The target was a DUF721 domain-containing protein from Gammaproteobacteria.

Target sequence: MAVEFNRVKEGEFLRLLKTRAINKVIANQSTERNKFHVIAIIANTQTAFTVRHGRVDELRTWRLDQLAALLNKHGVTRFDVQMRGYSDSKK

Starting nanobody, numbered sequentially along the chain: ELQLVESGGGLVQAGGSLTVSCAASGFTFSNYNMGWSRQAPGKERELVAGIIVEGIANYADTVKGRFTISRDNAKNTLYLQMNSLKPEDTAMYYCARALHIEAIFSNKFDYWGQGTQVTVSG

Predicted structure:
């Protein structure tokens, strides 16, 4: 089953956090170890949003503490953190 | 040992359908975002579709509405259902693993399989 995954500007993302029923919020570790992308999954729609920069086609990143503060300010009281594993499956 | 093994490629007439599959081993499949890339002769590898652990998908504009990515975590298998195939879809199709969500938008996957050839005639 295909679902839709949208990249939106931060303002729209924050609006969605306040106006839509959220199933799950995820902080996904970026290529920089101390920076994270954010994902929100909308309940019952199989739709997700993440944040891109306003004028560039790159996903926005935050330090984890900054992201947590931003999310908490907008009503999020729990979220998952998906960290990049160090495991090397090549041998 | 990490392996991604694609299968199901072949020759299909324009307008036809085909499903390619990817068998994953050597890592906990259900913990990783995954995707499909493709490469036509003389062109750079490009993103086709990606899917996160939670089952939500992203598609390249050129395949949106025609292709469906899916995963079966119990079988450690990734699928790509391709409908309404066009000659421009002719390419080697690669299963890919993503360490970062950006990969499913930008083709920056961390591992690719050997690929399966899809050829669309007509």
């Amino acid at each position: 089953m295909a679902v839709e995954f949208n990249r939106v500007k931060e303002g729209e993302f924050l609006r969605l956090l306040k106006t839509r029923a959220i199933n799950k919020v995820i902080a996904n570790q970026s290529t920089e170890r101390n920076k994270f992308h954010v994902i929100a999954i909308i309940a019952n729609t199989q739709t997700a949003f993440t944040v891109r920069h306003g004028r560039v086609d790159e996903l926005r990143t935050w330090r984890l503490d900054q992201l947590a503060a931003l999310l908490n300010k907008h009503g999020v009281t729990r979220f998952d953190v998906q960290m990049r594993g160090y495991s090397d499956s090549k041998k | 040992e990490l392996q991604l093994v694609e299968s199901g490629g072949g020759l299909v007439q324009a307008g036809g359908s085909l499903t390619v599959s990817c068998a994953a081993s050597g890592f906990t499949f259900s913990n990783y975002n995954m995707g499909w890339s493709r490469q036509a002769p003389g062109k750079e590898r490009e993103l086709v579709a990606g899917i996160i652990v939670e089952g939500i998908a992203n598609y390249a504009d050129t395949v949106k509405g025609r292709f469906t990515i899916s995963r079966d975590n119990a079988k450690n298998t990734l699928y790509l259902q391709m409908n309404s195939l066009k000659p421009e879809d002719t390419a080697m199709y690669y299963c890919a693993r993503a360490l970062h969500i950006e990969a499913i938008f930008s083709n920056k996957f961390d591992y690719w399989g050997q690929g399966t050839q899809v050829t669309v005639s007509g």

All structures and outcomes here were computed rather than measured, so every statement about binding is a prediction from a modelled interface.

Round 1 introduced Y59→E in the binder's CDR2. The variant was predicted to keep about the same affinity. Y59 had only grazed target V3, and the glutamate found no steady partner, so there was probably little to lose. Binder E54 picked up a hydrogen bond to target Q82 without evident benefit. The starting design remained the running best.

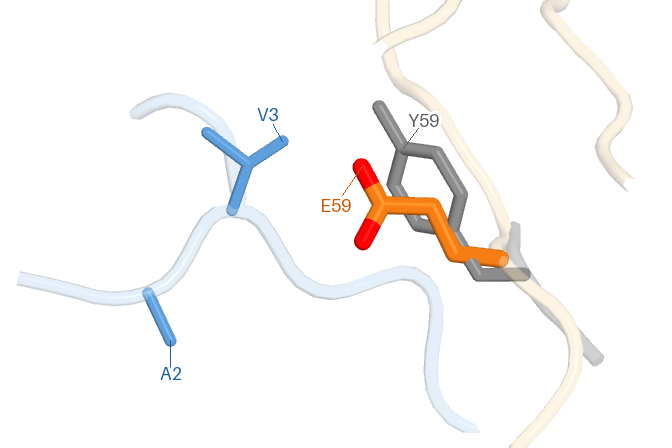
Binder Y59→E near target A2 and V3, with the old side chain in gray, the new one in orange and target residues in blue. In every panel, a dashed line is a polar contact in that particular model; the description keeps to bonds found in a majority of the models.

In round 2, upon I56→A in CDR2 and I101→F in CDR3, the complex was predicted to form about as readily. The small alanine kept target F5 and reached V3 but gave up I41, Q46 and A48. The phenylalanine added target T50 and L59 to the F5, N28, H37 and I39 already contacted, while a backbone hydrogen bond to N28 disappeared. Gains and losses may have cancelled. Neither mutation was kept.

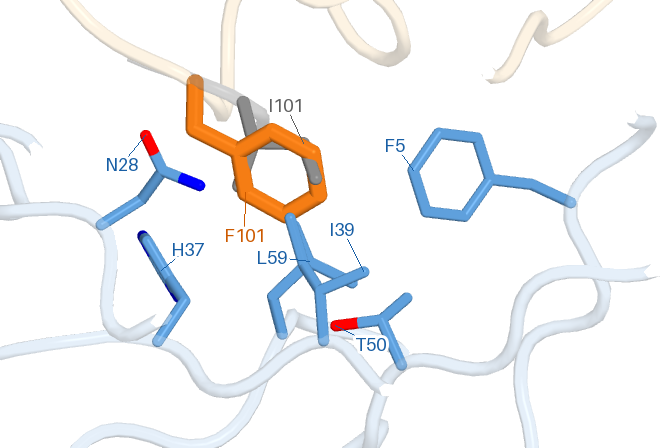
Binder I101→F among target F5, N28, H37, I39, T50 and L59.

Round 3, the G55→F variant in CDR2: no predicted gain, no predicted loss. The glycine had brushed target M1, and the phenylalanine merely brushed target Q46, so the added ring apparently found little surface to bury itself against. Elsewhere, binder I101 traded target F5 for L59. The running best was unchanged.

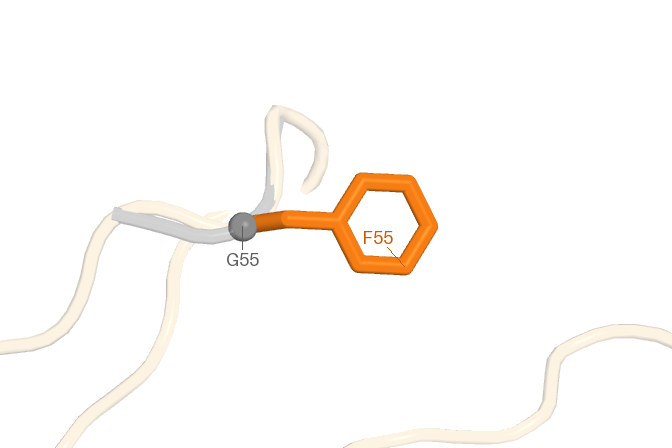
Binder G55→F, with no target residue close enough to be drawn.

Round 4 paired N33→Q in CDR1 with H100→K in CDR3. Predicted call: worse. H100 had hydrogen-bonded to the backbone of target Q29 and S30 and rested against S30, T31 and R84, whereas the lysine retained only T31. Binder Q33 lost the asparagine's faint contacts with target N28 and Q82, and the pose shifted. Losing the histidine's network was a plausible cause, though the mutations were not separated. Both were discarded.

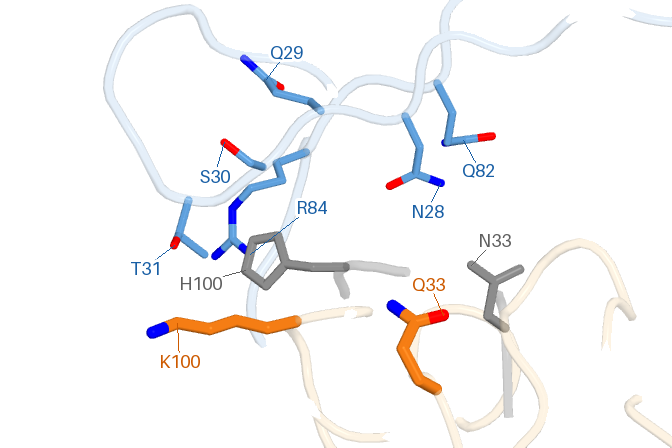
Binder H100→K and N33→Q with target N28, Q29, S30, T31, Q82 and R84.

Round 5 evaluated L99→R in CDR3. Verdict: a predicted gain. Like the leucine, the arginine lay against target R84, and it added a hydrogen bond to that residue through its own backbone. The pose shifted, giving binder A57 a backbone-to-backbone hydrogen bond with target V3 and bringing binder I56 and Y59 against target E4, at the cost of some other packing. Since two arginines offer no charge attraction, the benefit may have come from this reseating. The variant became the running best.

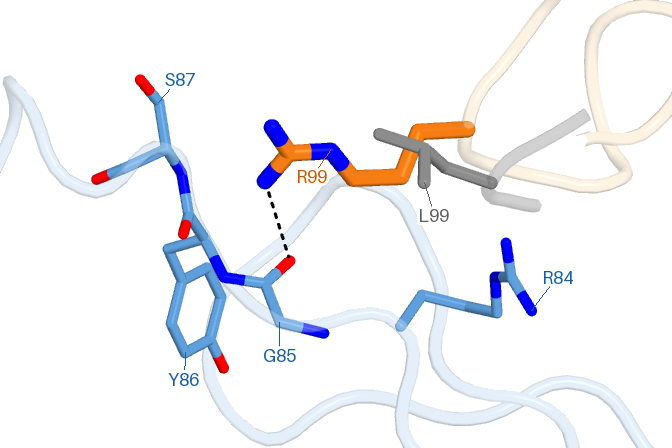
Binder L99→R beside target R84, G85, Y86 and S87.

Round 6 combined A57→F in CDR2 with R99→D. This variant was predicted to lose affinity. Binder F57 preserved the backbone pairing with target V3 and F5 and reached A2. Binder D99 formed a salt bridge with target R84 but lost the backbone hydrogen bond to it, and binder H100 let go of target S30. An attractive charge pair evidently did not ensure a better interface. The running best kept A57 and R99.

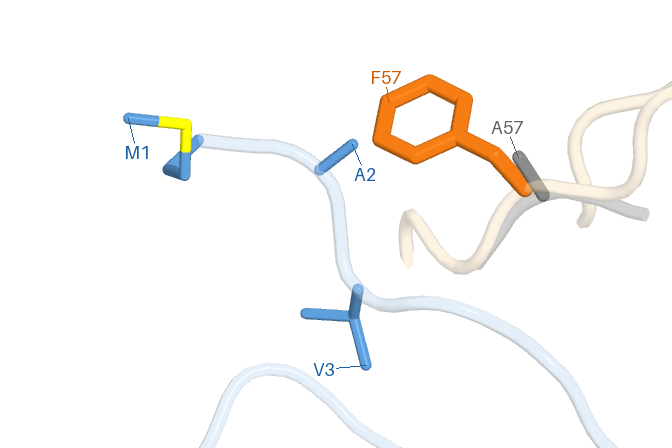
Binder A57→F next to target M1, A2 and V3.

In round 7, upon I101→Q and F105→I in CDR3, the complex was predicted to form far less readily. I101 had sat against target N28, H37 and L59, and F105 against target F5, R7 and L59. The variant could not be placed reliably, so its contacts were unknown. Making one side chain polar while shrinking the other may have undermined a shared hydrophobic patch. Neither was carried forward.

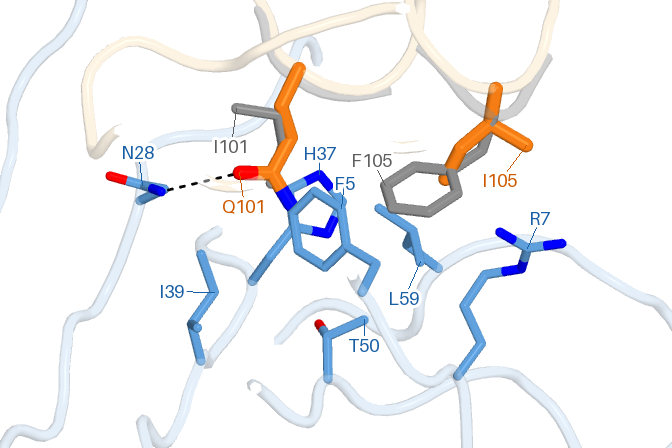
Binder I101→Q and F105→I with target F5, R7, N28, H37, I39, T50 and L59.

Round 8, the E102→L variant in CDR3: a drop, predicted to bind the target far worse. E102 had nestled against target S30, T31 and H37, hydrogen-bonding to H37 and to both the side chain and backbone of T31. With leucine, no trustworthy pose emerged. A hydrocarbon side chain cannot accept hydrogen bonds, which suggested that this polar site depended on them.

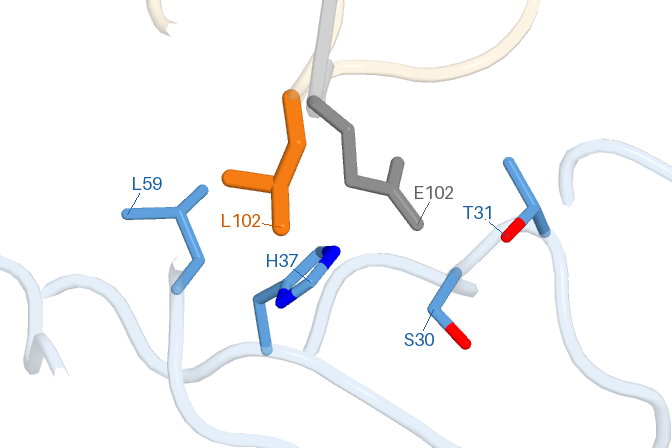
Binder E102→L, laid onto the earlier design's pose, with target S30, T31, H37 and L59.

Round 9 joined N58→G in CDR2 with R99→K. Predicted call: far worse. Binder position 58 only skimmed target F5, before and after. The lysine kept the backbone hydrogen bond to target R84 and reached the backbone of S87, but no longer lay against R84. Binder I56 and Y59 also lost their hold on target E4. Lost packing or a more flexible CDR2 may have contributed, but the contacts did not fully explain so large a fall. Both mutations were rejected.

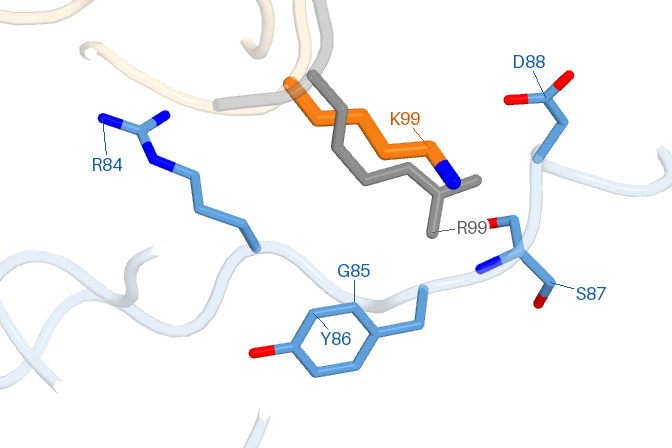
Binder R99→K alongside target R84, G85, Y86, S87 and D88.

Round 10 evaluated E54→F with I56→F, both in CDR2. Verdict: predicted neutral. F54 exchanged a hydrogen bond to target N28 for packing against I39 and Q82, and F56 extended the isoleucine's footprint to target Q46 and T47. Meanwhile, binder Y59 left target E4 and binder I101 left target N28. The extra aromatic surface seemed only to offset these losses, and the running best stood.

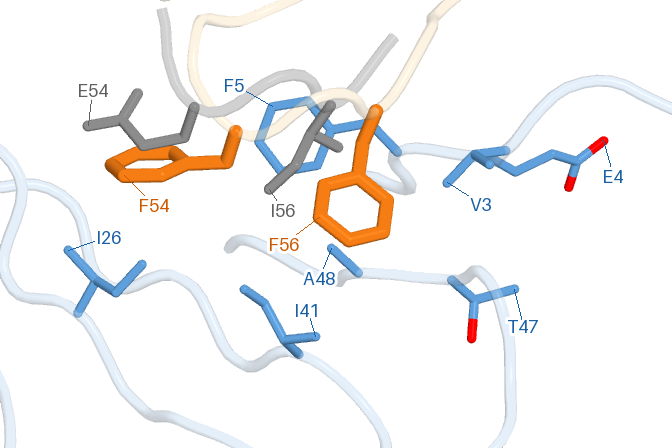
Binder I56→F and E54→F with target V3, E4, F5, I26, I41, T47 and A48.

Round 11 made I52→V and V53→T in CDR2. The variant was predicted to gain affinity. V52 still leaned on target F5, while T53 hydrogen-bonded to and packed against target R84, which the old valine had hardly reached. That arginine also gained a hydrogen bond with binder N33 and a salt bridge with binder E54, although its bond to the backbone of binder R99 lapsed. This polar network was a likely source of the gain, but neither mutation was tested alone. Both entered the running best.

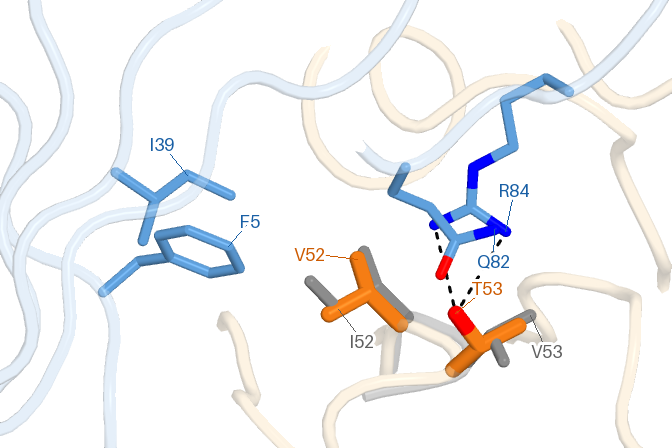
Binder I52→V and V53→T near target F5, I39, Q82 and R84.

In round 12, upon N33→D and I101→M, the complex was predicted to form more readily. D33 turned a hydrogen bond with target R84 into a salt bridge. The longer, flexible methionine kept target N28, H37 and L59 and added F5, I39 and T50. Binder R99 also regained its backbone hydrogen bond to target R84. Better charge pairing, fuller packing or both could have been responsible, and the pair was carried forward.

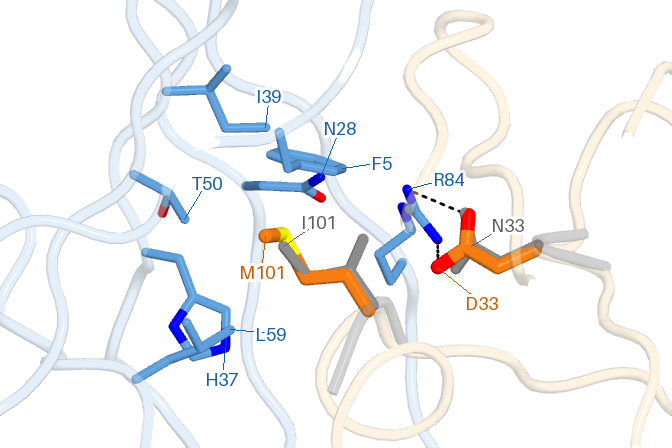
Binder I101→M and N33→D with target F5, N28, H37, I39, T50, L59 and R84.

Round 13, the H100→Q variant: a drop, expected to bind the target worse. Glutamine preserved the packing against target S30, T31 and R84 and the hydrogen bond to the backbone of G85. It lost the bond to the backbone of target S30 and the contact with Y86. The histidine ring seemed better shaped to bridge these two target loops, and it stayed.

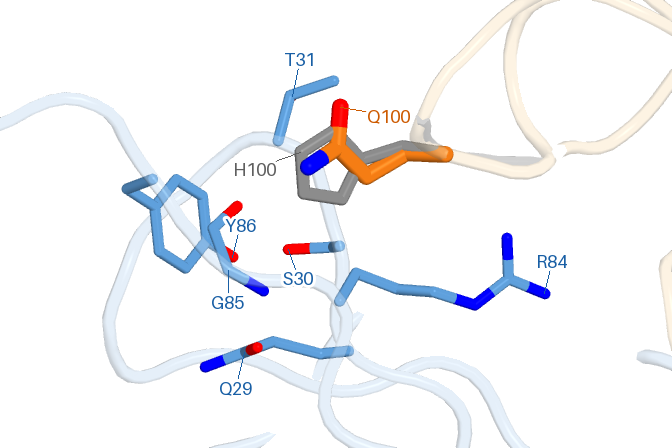
Binder H100→Q among target Q29, S30, T31, R84, G85 and Y86.

Round 14 tried R99→P. Predicted call: far worse. R99 had run along target R84, G85 and Y86 and hydrogen-bonded with R84, whereas proline made only glancing contact with R84. Binder T53 and E54 lost their polar links to that arginine too, and binder H100 lost its bond to target G85. Proline lacks a backbone NH and restricts the chain's geometry, so it may have distorted the loop. R99 was retained.

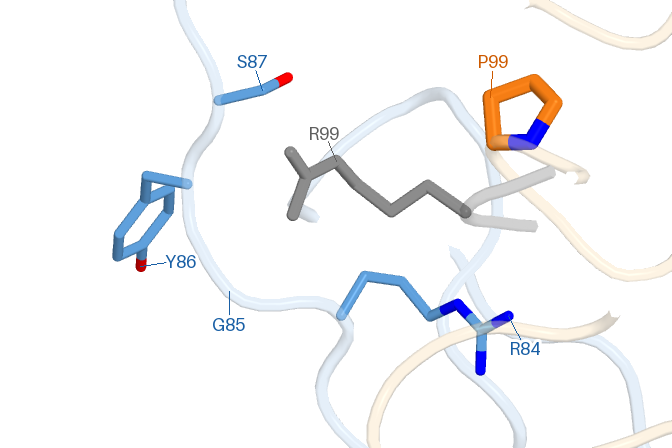
Binder R99→P beside target R84, G85, Y86 and S87.

Round 15 evaluated R99→H with M101→Q. Verdict: a large predicted loss. R99 had held the target's R84 loop, and M101 had covered the patch around target F5, I39 and L59. The variant gave no dependable pose from which to read new contacts. Glutamine at binder position 101 had fared similarly in round 7, hinting at a need for nonpolar character, though a second mutation was present each time. The running best did not change.

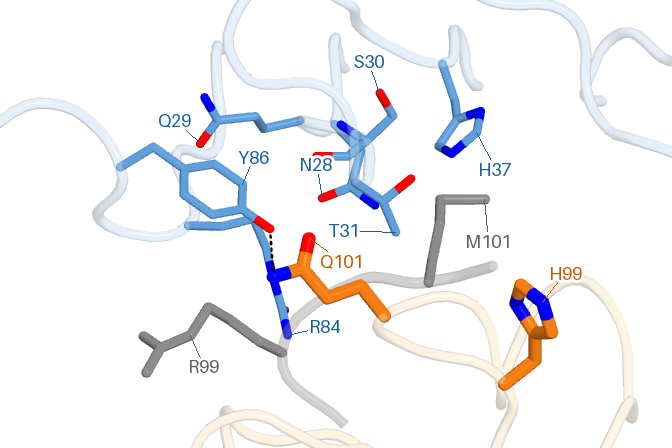
Binder M101→Q and R99→H with target N28, Q29, S30, T31, H37, R84 and Y86.

Round 16 made V52→T and E54→A. The variant was predicted to lose much of its affinity. T52 still met target F5, but A54 had no steady contact where glutamate had touched target I26 and formed a salt bridge with R84. Binder T53 also lost its hydrogen bond to that arginine. A weakened R84 network was a plausible cause, though placing a hydroxyl beside target F5 may also have hurt. Neither mutation was kept.

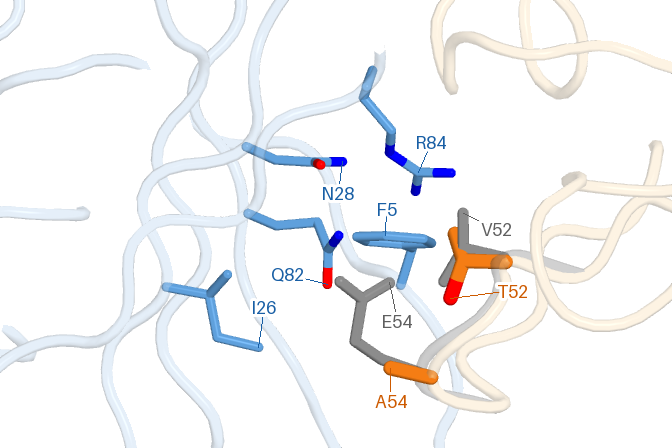
Binder E54→A and V52→T with target F5, I26, N28, Q82 and R84.

The overall best was the round 12 design, carrying N33→D, I52→V, V53→T, L99→R and I101→M. It was predicted to bind far better than the start, and its interface was modelled with confidence.

Final sequence: ELQLVESGGGLVQAGGSLTVSCAASGFTFSNYDMGWSRQAPGKERELVAGIVTEGIANYADTVKGRFTISRDNAKNTLYLQMNSLKPEDTAMYYCARARHMEAIFSNKFDYWGQGTQVTVSG

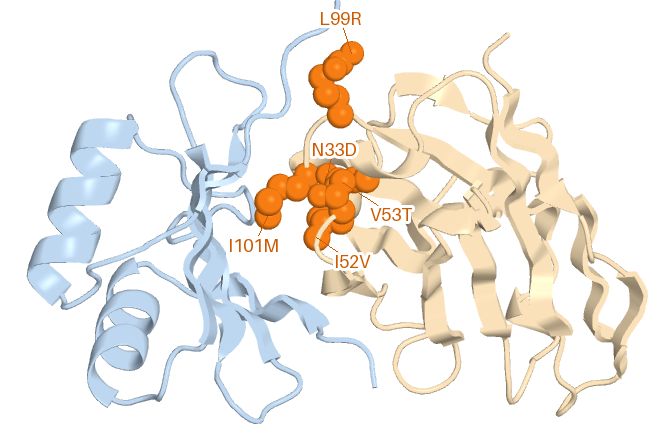
The whole final complex, with the target in pale blue, the binder in pale orange and side chains that differ from the start as orange spheres.

The predictions favored a binder that surrounded target R84 with acidic side chains at positions 33 and 54 and a hydroxyl at 53. In CDR3 they favored arginine at 99 along target R84 to Y86, histidine at 100 between that loop and target S30, and glutamate at 102 to hydrogen-bond with target T31 and H37.

On the strand surface around target F5, they favored nonpolar binder residues: V52, I56, M101, I104 and F105, with the backbone of binder A57 paired to target V3 and F5. Added aromatic bulk in CDR2 brought no predicted benefit. The clearest things to avoid, each tested alone, were proline at 99, glutamine at 100 and leucine at 102. Paired mutations argued less directly against other replacements for binder R99, a polar residue at 101 and trimming position 54 to alanine.